Designing an antibody Fv against the bacterial growth inhibitor PemK

Target, PemK: MNRGQLLIAVLSGDFGKPRPAVLVQSSALFDAESLLICPMTSEVETASRFRPLIHPTALNGLQEPSVIMTEKVTAVPRRRCRERIGELTPEQIEDLDTALMFVLGLD

Starting Fv, numbered sequentially along each chain: VH: EVQLVESGGGLVQPGGSLRLSCAASGFTIRRYDIHWVRQAPGKGLEWVAYIILRINFSDYADSVKGRFTISADTSKNTAYLQMNSLRAEDTAVYYCARELDDTSSDLFGILAYWGQGTLVTVSS VL: DIQMTQSPSSLSASVGDRVTITCRASQDIRNLLAWYQQKPGKAPKLLIYSADKLQSGVPSRFSGSGSGTDFTLTISSLQPEDFATYYCQQNFDEYLTFGQGTKVEIK

Modelled complex:
């Protein structure tokens, strides 16, 4: 498991519909019982400085344009992270990183 | 008009297999999640499975996991439930149902449109 | 699994009566609850979603209330076509569960 991988996350309550999510934790932490993820939505009109728009690529496995909701970064149990569908491109990881630094106040 | 029509039910011996079909009209199954729900004679409703075609993902109730497979053919606008290793407790009317809304996570699993059901009887 | 418990299991009522059915969840499910009506030999019909939202085409004599663990379906003035079995269902978890049903019979 590496940072920038996309997987199907099943989140109860908030964002309860199964959806793509991006793994955002350091690779040094991938053995943890919880994973840090950002959920994604196909509501692309919500794209913003902290919600990067991600277009489908052969590498990332998305079937339609989606945004990463970096303001909703959360820890979830590993069992809530199901199928791996792909990984972000290097350019998409740069967009993710920029959005996360903004959301976390690190810029 | 949204319609769902199930077919493929019947009598089968324990250990046997059946494939149910859910033909959809008035909407495209590519955009809306499809659920299967069953009801044993004289009993309540039990959720069985769903498929989310937009992300190519499906999941199952524990009672059927490993034995049932949900799938779909978007060119025929039809969902399927393949039922293997059938048991007597699988005897039920099987309904397919569509969700209320294709965009909101808070509306996931709210089953606004239902077919009329197809009876599966598993008996020696 | 989230268990849904309905009360009563059955009731007898006359046309014009106010009918109240309760549903209790085994954990906090916020307002993520739906109510269905089912007549013999027919598929269930959605009445209420999100605890208190009336589905299109459902008569206004039906109403829902509650949040957290305790929910109520009310029929303000029972009509002949309302004799049916009523089910609650939670959509908080990806593993959907229904109550055991409440049969409303003519007195």
């Amino acid at each position: 498991m590496n940072r920038g991988q996309l997987l199907i996350a099943v989140l109860s309550g908030d964002f309860g519909k199964p959806r793509p999510a991006v793994l955002v934790q350091s690779s040094a932490l991938f053995d943890a019982e919880s994973l840090l993820i950002c959920p994604m939505t196909s509501e692309v009109e919500t794209a913003s400085r902290f919600r990067p728009l991600i277009h489908p690529t052969a590498l990332n496995g998305l079937q339609e344009p989606s945004v990463i909701m970096t303001e909703k970064v959360t820890a979830v149990p590993r069992r809530r992270c199901r199928e791996r569908i792909g990984e972000l491109t290097p350019e998409q990881i740069e967009d993710l990183d920029t959005a996360l630094m903004f959301v976390l106040g690190l810029d | 008009e949204v319609q769902l029509v199930e077919s493929g039910g019947g009598l089968v011996q324990p250990g046997g297999s059946l494939r149910l079909s859910c033909a959809a009209s008035g909407f495209t199954i590519r955009r809306y999640d499809i659920h299967w729900v069953r009801q044993a004679p004289g009993k309540g409703l039990e959720w069985v499975a769903y498929i989310i075609l937009r992300i190519n993902f499906s999941d199952y109730a524990d009672s059927v996991k490993g034995r049932f497979t949900i799938s779909a053919d978007t060119s025929k606008n039809t969902a399927y439930l393949q039922m293997n290793s059938l048991r007597a407790e699988d005897t039920a009317v099987y309904y397919c149902a569509r969700e209320l809304d294709d965009t909101s996570s808070d509306l996931f699993g709210i089953l606004a449109y239902w077919g009329q059901g197809t009876l599966v009887t598993v008996s020696s | 699994d989230i268990q849904m418990t309905q009360s009563p299991s059955s009731l007898s009522a006359s046309v014009g009566d106010r009918v109240t059915i309760t549903c209790r969840a085994s954990q906090d499910i916020r307002n993520l609850l739906a109510w269905y009506q089912q007549k013999p030999g027919k598929a269930p019909k959605l009445l209420i979603y999100s605890a208190d939202k009336l589905q299109s085409g459902v008569p206004s004599r039906f109403s829902g209330s509650g949040s957290g663990t305790d929910f109520t379906l009310t029929i303000s003035s029972l009509q002949p076509e309302d004799f049916a079995t009523y089910y609650c269902q939670q959509n908080f978890d990806e593993y959907l569960t229904f109550g055991q049903g409440t049969k409303v019979e003519i007195k």

Every structure and binding outcome here is a computed prediction, not a measurement.

Candidate 1. VH D59E with VH S105M is a predicted loss for binding relative to the starting design. Before the swaps, VH D59 forms a salt bridge with target R82, and VH S105 just grazes target F15, G16 and R19. Afterwards the Fv cannot be placed reliably on the target. Both side chains grow longer, so crowding is possible, but neither swap can be singled out. The starting design remains the running best.

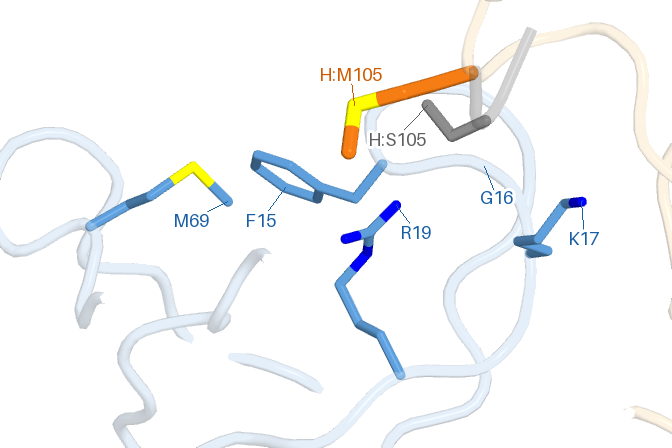
VH S105M is shown with the old side chain in gray, the new one in orange and target F15, G16, K17, R19 and M69 in blue. In every panel, a dashed line is a polar contact in that particular model; some don't hold up in repeat predictions, and the text doesn't count them.

Candidate 2. The VH Y50F variant has modelled binding on par with that of the running best. Either ring rests against target P18, which suggests that this CDR-H2 position has little use for the tyrosine hydroxyl. The swap is not carried forward.

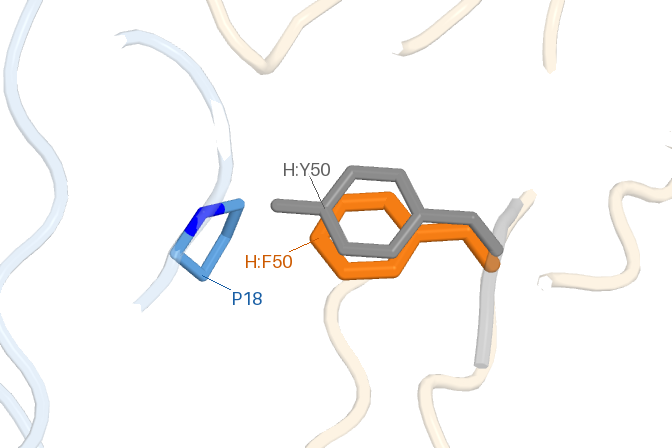
VH Y50F is shown beside target P18.

Candidate 3. Predicted affinity for the variant with VH T103D and VH D106N goes up. In CDR-H3, VH T103 only brushes target E43, whereas VH D103 makes a backbone hydrogen bond with target K17. VH D106 hardly reaches target G13, but VH N106 lies against target F15, pairs its backbone with those of target G16 and K17, and hydrogen-bonds to target R19.

Elsewhere, VL L32 gains contact with target G13 and VH R54 escapes the nearby positive charge of target K17, although VL E94 loses its salt bridge to target R80. A closer fit between CDR-H3 and the target loop probably explains the gain, with the credit belonging to the pair. Both swaps enter the running best.

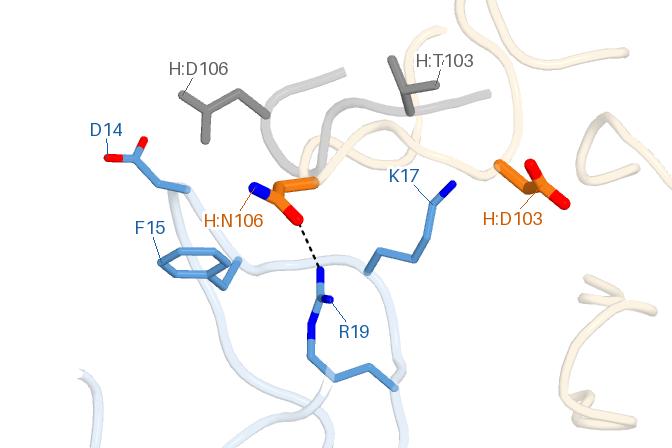
VH T103D and VH D106N are shown with target D14, F15, K17 and R19, with the old binder laid onto the new pose.

Candidate 4. With VH F57Y and VL F92W included, the binder is expected to track the running best closely. VH Y57 keeps the contacts with target I8, P18, R82 and E83 but drops target V10. VL W92 still covers target S12 and G13 and keeps the backbone hydrogen bond to the latter. Nearby, VH I52 gains target K17, and VL E94 gains target P18 as VH I55 loses it. The two aromatic replacements seem tolerated together, and neither is kept.

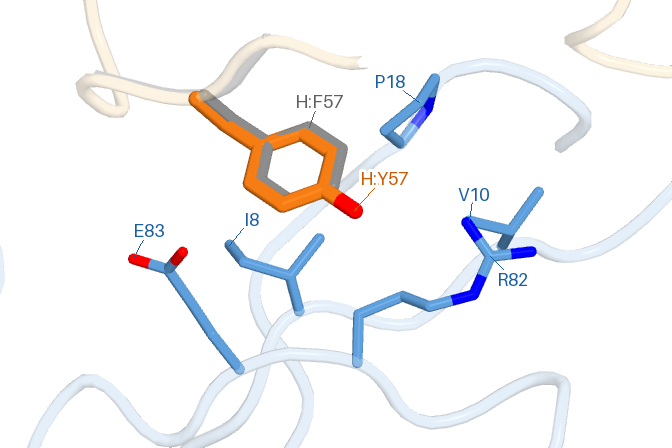
VH F57Y is shown among target I8, V10, P18, R82 and E83.

Candidate 5. VH I55V with VL F92R is a large predicted loss for binding. In the running best, VH I55 sits on a nonpolar patch formed by target I8, P18 and P20, while VL F92 lies over target S12 and G13. The variant yields no dependable binding pose. Trimming one hydrophobic side chain and replacing a ring with a flexible cation may weaken two parts of the interface at once, though this candidate cannot separate the effects. Both swaps are dropped.

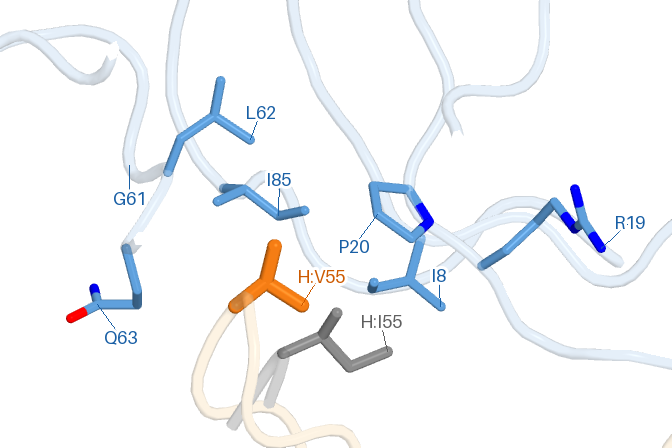
VH I55V is shown with target residues including I8, R19, P20 and I85.

Candidate 6. For the VH N56S variant, computed binding is level with that of the running best. The serine turns a glancing contact with target Q63 into a hydrogen bond, and VL E94 recovers its salt bridge to target R80. However, VH D103 loses its backbone hydrogen bond with target K17. These changes may cancel out, and VH N56 stays.

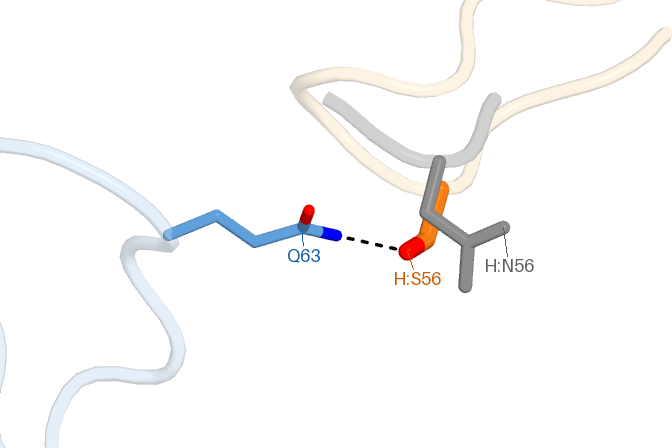
VH N56S is shown beside target Q63.

Candidate 7. Predicted affinity for the VL F92N variant goes down. The phenylalanine lies against target S12 and G13, with a backbone-to-backbone hydrogen bond to the glycine, while the asparagine only skims both residues and loses that bond. A salt bridge from VL E94 to target R80 and a hydrogen bond from VL Y95 to target R82 appear but do not compensate. Glycine leaves its backbone exposed, and a broad ring probably covers that surface better than a small amide. The swap is dropped.

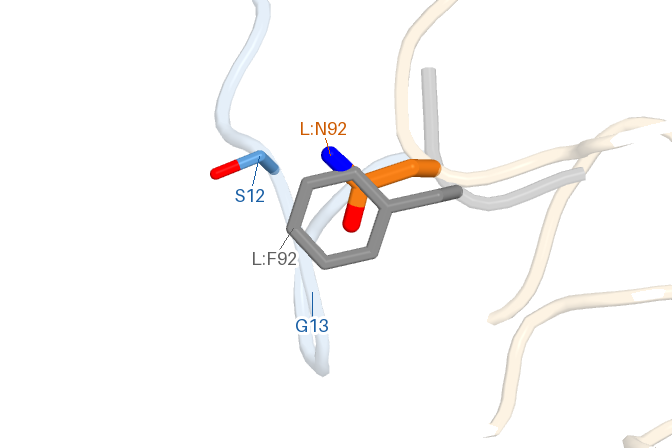
VL F92N is shown with target S12 and G13.

Candidate 8. As long as VL E94I is included, the binder is predicted to fall far short of the running best. The glutamate touches target V10 and forms a salt bridge with target R82. With isoleucine, no trustworthy pose emerges, so there are no new contacts to explain the result. Lost charge, lost polarity and added branched bulk are all possible causes. The running best is unchanged.

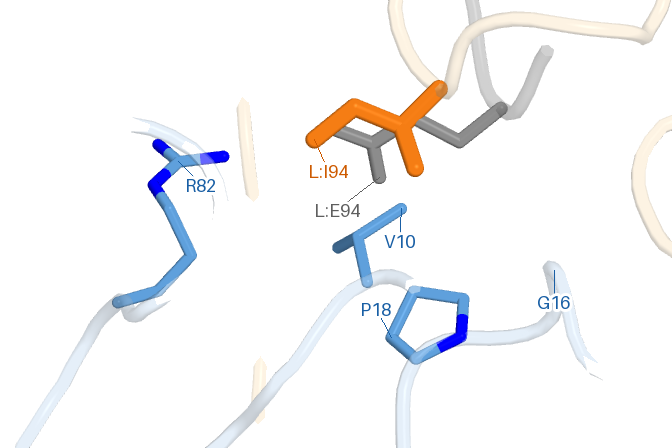
VL E94I is shown with target V10, G16, P18 and R82.

Candidate 9. VH I55S is a large loss for modelled binding. The isoleucine spans target I8, P18 and P20, and the serine variant has no reliable placement on the target. A short, polar side chain would leave much of this hydrophobic patch uncovered, which suggests that VH I55 anchors CDR-H2. The isoleucine stays.

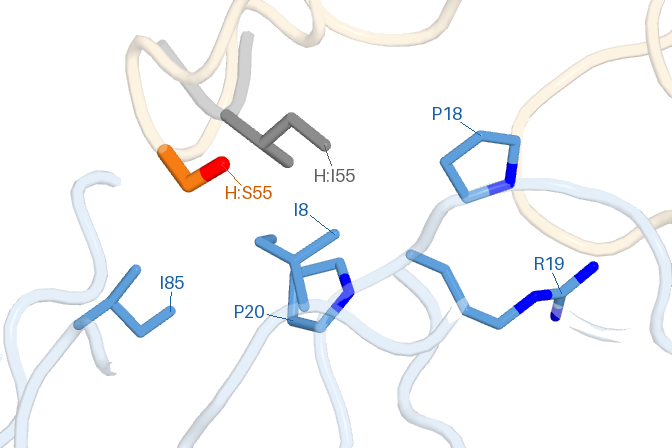
VH I55S is shown with target I8, P18, R19, P20 and I85.

Candidate 10. The VL E94T variant is predicted to bind more strongly than the running best. Threonine gives up the salt bridge to target R82, keeps the contact with target V10 and adds one with target P18. A negative charge is therefore not required here, and its removal alone cannot explain the isoleucine result. Threonine is also branched but is smaller and carries a hydroxyl, so it may better suit a tight, partly polar site. VL E94T joins the running best.

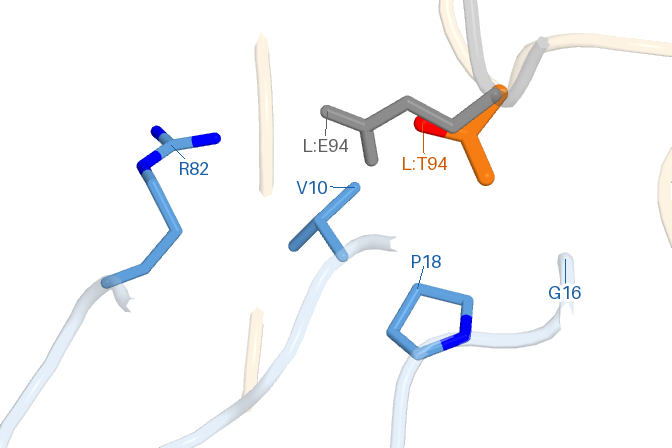
VL E94T is shown with target V10, G16, P18 and R82.

Candidate 11. Predicted affinity for the variant with VH T28D and VL F92Y rises. VH position 28 has no lasting contact with the target before or after. VL Y92 behaves as the phenylalanine does, covering target S12 and G13 and keeping the backbone hydrogen bond. Farther away, VH S105 now hydrogen-bonds to the backbone of target D14 and leans on target F15, while VH R54 loses its packing against target E64 and VH N106 its hydrogen bond to target R19. Contacts at the swapped positions do not explain the gain, and neither swap can be credited alone. Both are carried forward.

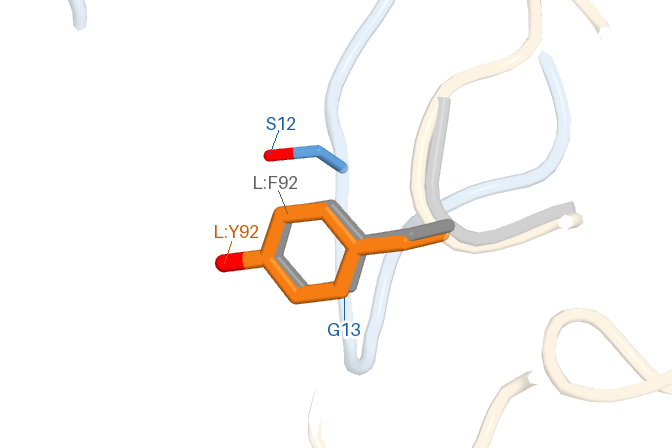
VL F92Y is shown with target S12 and G13.

Candidate 12. With VH R54Y in place, the binder is expected to underperform the running best by a wide margin. The arginine forms a salt bridge with target E64. The tyrosine instead lies against target K17 and hydrogen-bonds to it, and VH E99 gains a salt bridge to the same lysine. These additions apparently cannot replace a positive charge facing target E64. The swap is dropped.

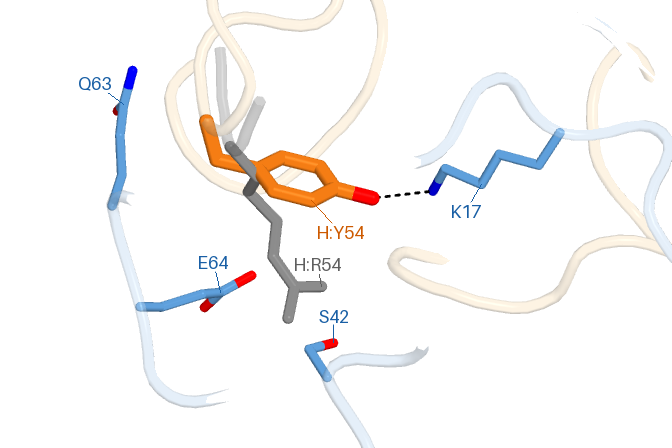
VH R54Y is shown with target K17, S42, Q63 and E64.

Candidate 13. VH D59E, this time alone, is a predicted loss for binding. The glutamate preserves the salt bridge with target R82 and also presses against that residue. Around it, VH I55 loses target I8, VH F57 loses target V10, and VL Y92 loses its backbone hydrogen bond with target G13. The charge is unchanged, so the extra methylene probably nudges neighbouring contacts out of place. VH D59 stays.

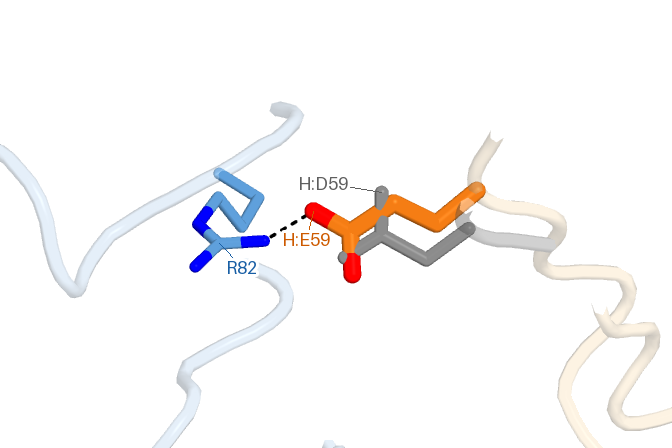
VH D59E is shown beside target R82.

Candidate 14. Computed binding of the VH R30Y variant is stronger than that of the running best. The arginine in CDR-H1 has no stable partner on the target, whereas the tyrosine hydrogen-bonds to target Q63. VH R54 also gains a backbone hydrogen bond with that glutamine. The swap seems to put an idle position to work securing this target loop, and it joins the running best.

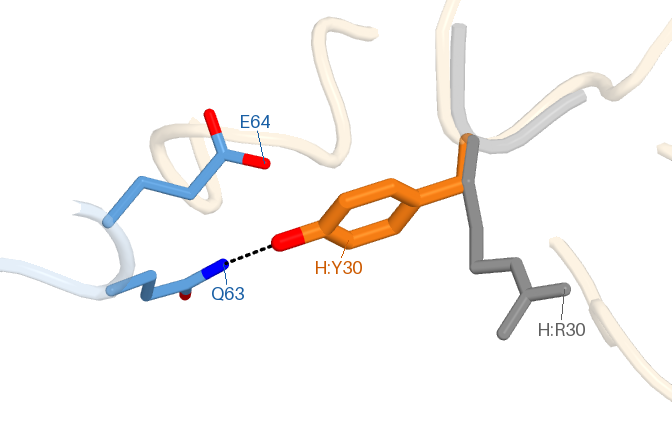
VH R30Y is shown with target Q63 and E64.

Candidate 15. Predicted affinity for the variant with VH I55V alone goes down. Valine keeps target I8 and P20 but no longer reaches target P18. VH Y30 and VH R54 gain contacts with target E64, though the like charge of VH D103 also comes close to it. VH S105 loses its hydrogen bond to target D14, and VL R30 loses contact with target G13. Together with the serine result, this suggests that the patch needs the full reach of isoleucine. The swap is dropped.

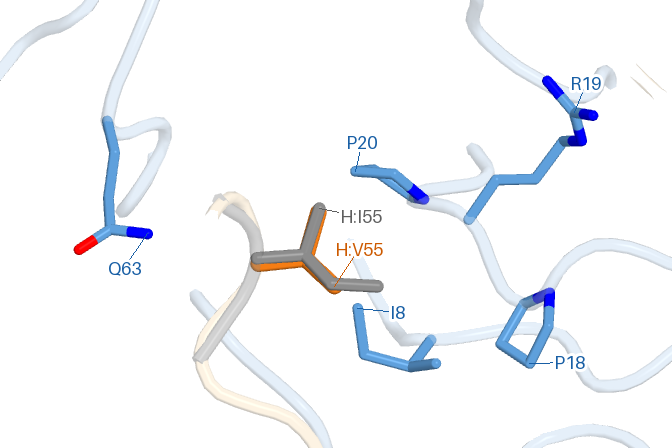
VH I55V is shown with target I8, P18, R19, P20 and Q63.

Candidate 16. With VH R54Y included, now alongside VH Y30, the binder is predicted to underperform the running best. The backbone hydrogen bond with target Q63 survives, but the arginine's hydrogen bond to target S42 and salt bridge with target E64 give way to a hydrogen bond to target K17. VH S105 also loses its bond to the backbone of target D14. A loss in both settings points to the value of the charge pair, and VH R54 stays.

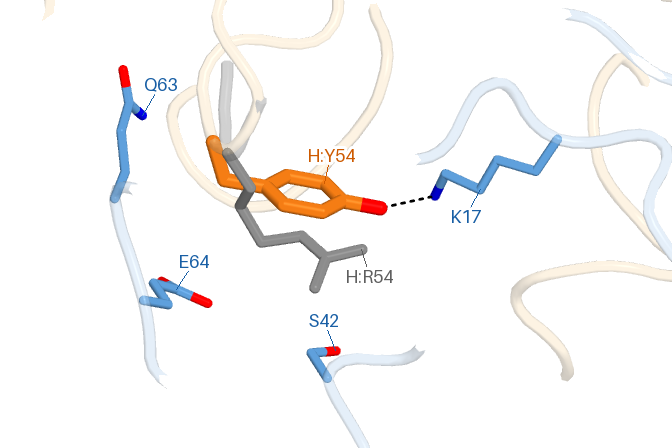
VH R54Y is shown among target K17, S42, Q63 and E64.

Candidate 17. VH Y30L with VH R31K is a loss for computed binding. VH Y30 hydrogen-bonds to target Q63 and VH R31 forms a salt bridge with target E64, but neither replacement holds a lasting contact. VH L53 and VH R54 also lose their backbone hydrogen bonds with target Q63, while VH I52 gains contact with target K17. Leucine has no hydroxyl, and lysine keeps the charge without arginine's broad guanidinium group, so either could loosen the hold on this loop. Neither is kept.

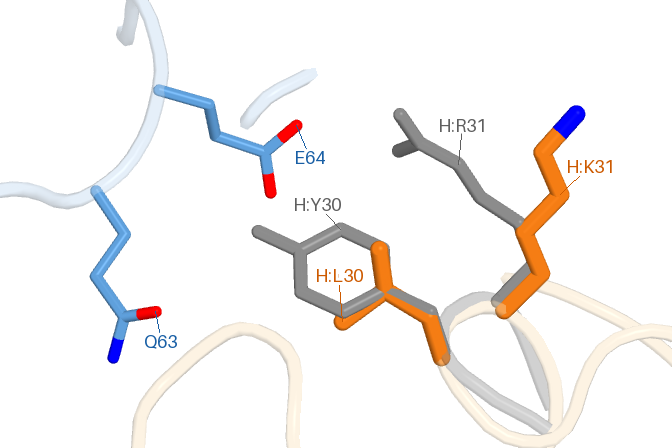
VH Y30L and VH R31K are shown with target Q63 and E64.

Candidate 18. The variant with VH F57Y and VH S105K has predicted binding far weaker than that of the running best. VH Y57 retains all the phenylalanine's contacts and adds a hydrogen bond to target R82. VH K105 gives up the serine's hold on target D14 and F15 and only brushes target K17 and E43. VH Y30 also loses its bond to target Q63.

In return, VH D103 and VH N106 regain hydrogen bonds with target K17 and R19 respectively, and VH K65 is no longer near the like charge of target R82. A long, positive side chain near target K17 is the likelier cause of the loss, since VH F57Y appears tolerated in candidate 4, but neither swap is tested alone. Both are dropped.

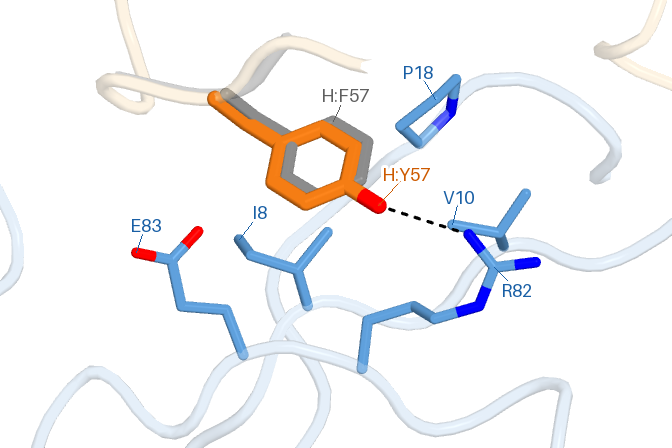
VH F57Y is shown with target I8, V10, P18, R82 and E83.

The overall best is candidate 14, which carries VH T28D, R30Y, T103D and D106N with VL F92Y and E94T. Its predicted binding is far better than that of the starting design, and its interface is modelled with confidence.

Final design: VH: EVQLVESGGGLVQPGGSLRLSCAASGFDIYRYDIHWVRQAPGKGLEWVAYIILRINFSDYADSVKGRFTISADTSKNTAYLQMNSLRAEDTAVYYCARELDDDSSNLFGILAYWGQGTLVTVSS VL: DIQMTQSPSSLSASVGDRVTITCRASQDIRNLLAWYQQKPGKAPKLLIYSADKLQSGVPSRFSGSGSGTDFTLTISSLQPEDFATYYCQQNYDTYLTFGQGTKVEIK

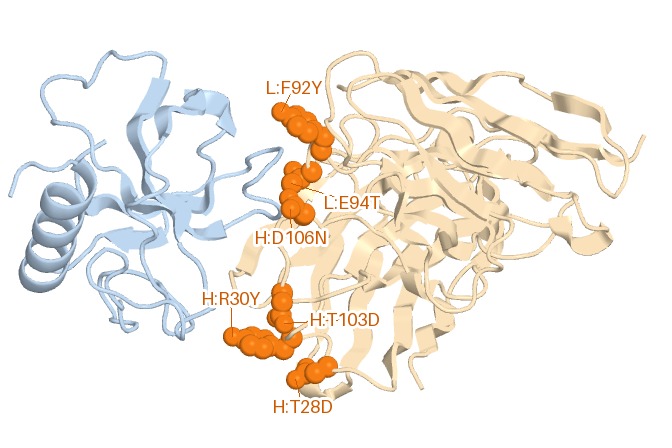
The whole final complex is shown with the target in pale blue, the binder in pale orange and the side chains that differ from the start as orange spheres.

Against PemK, the predictions favor a hydrophobic core over target I8, V10, P18 and P20. VH I55 and an aromatic ring at VH 57 cover this patch, with VH Y50, VH I52 and VH F108 also gathered around target P18. Phenylalanine serves about as well as tyrosine at VH 50. At VL 94, the small, polar threonine is preferred to glutamate.

Along the target loop from S12 to K17, they favor an aromatic ring at VL 92 and a close-fitting CDR-H3, with VH D103 and VH N106 as a pair and a small serine at VH 105. At target Q63 and E64, they favor a hydrogen-bonding tyrosine at VH 30 and arginines at VH 31 and VH 54, though VH 31 is never varied alone. Target R82 is better matched by aspartate than by glutamate at VH 59. Salt bridges from VH D33 to target K17, VL R30 to target D14 and VL D93 to target R80 round out the modelled interface, but no swap tests them.

The predictions argue against shortening VH I55, lengthening VH D59, trading VH R54 for tyrosine, or placing asparagine at VL 92 or isoleucine at VL 94. Long side chains at VH 105 and arginine at VL 92 are also suspect, on the evidence of paired swaps only. Throughout, a new hydrogen bond or a preserved charge is best judged alongside what the rest of the interface gives up.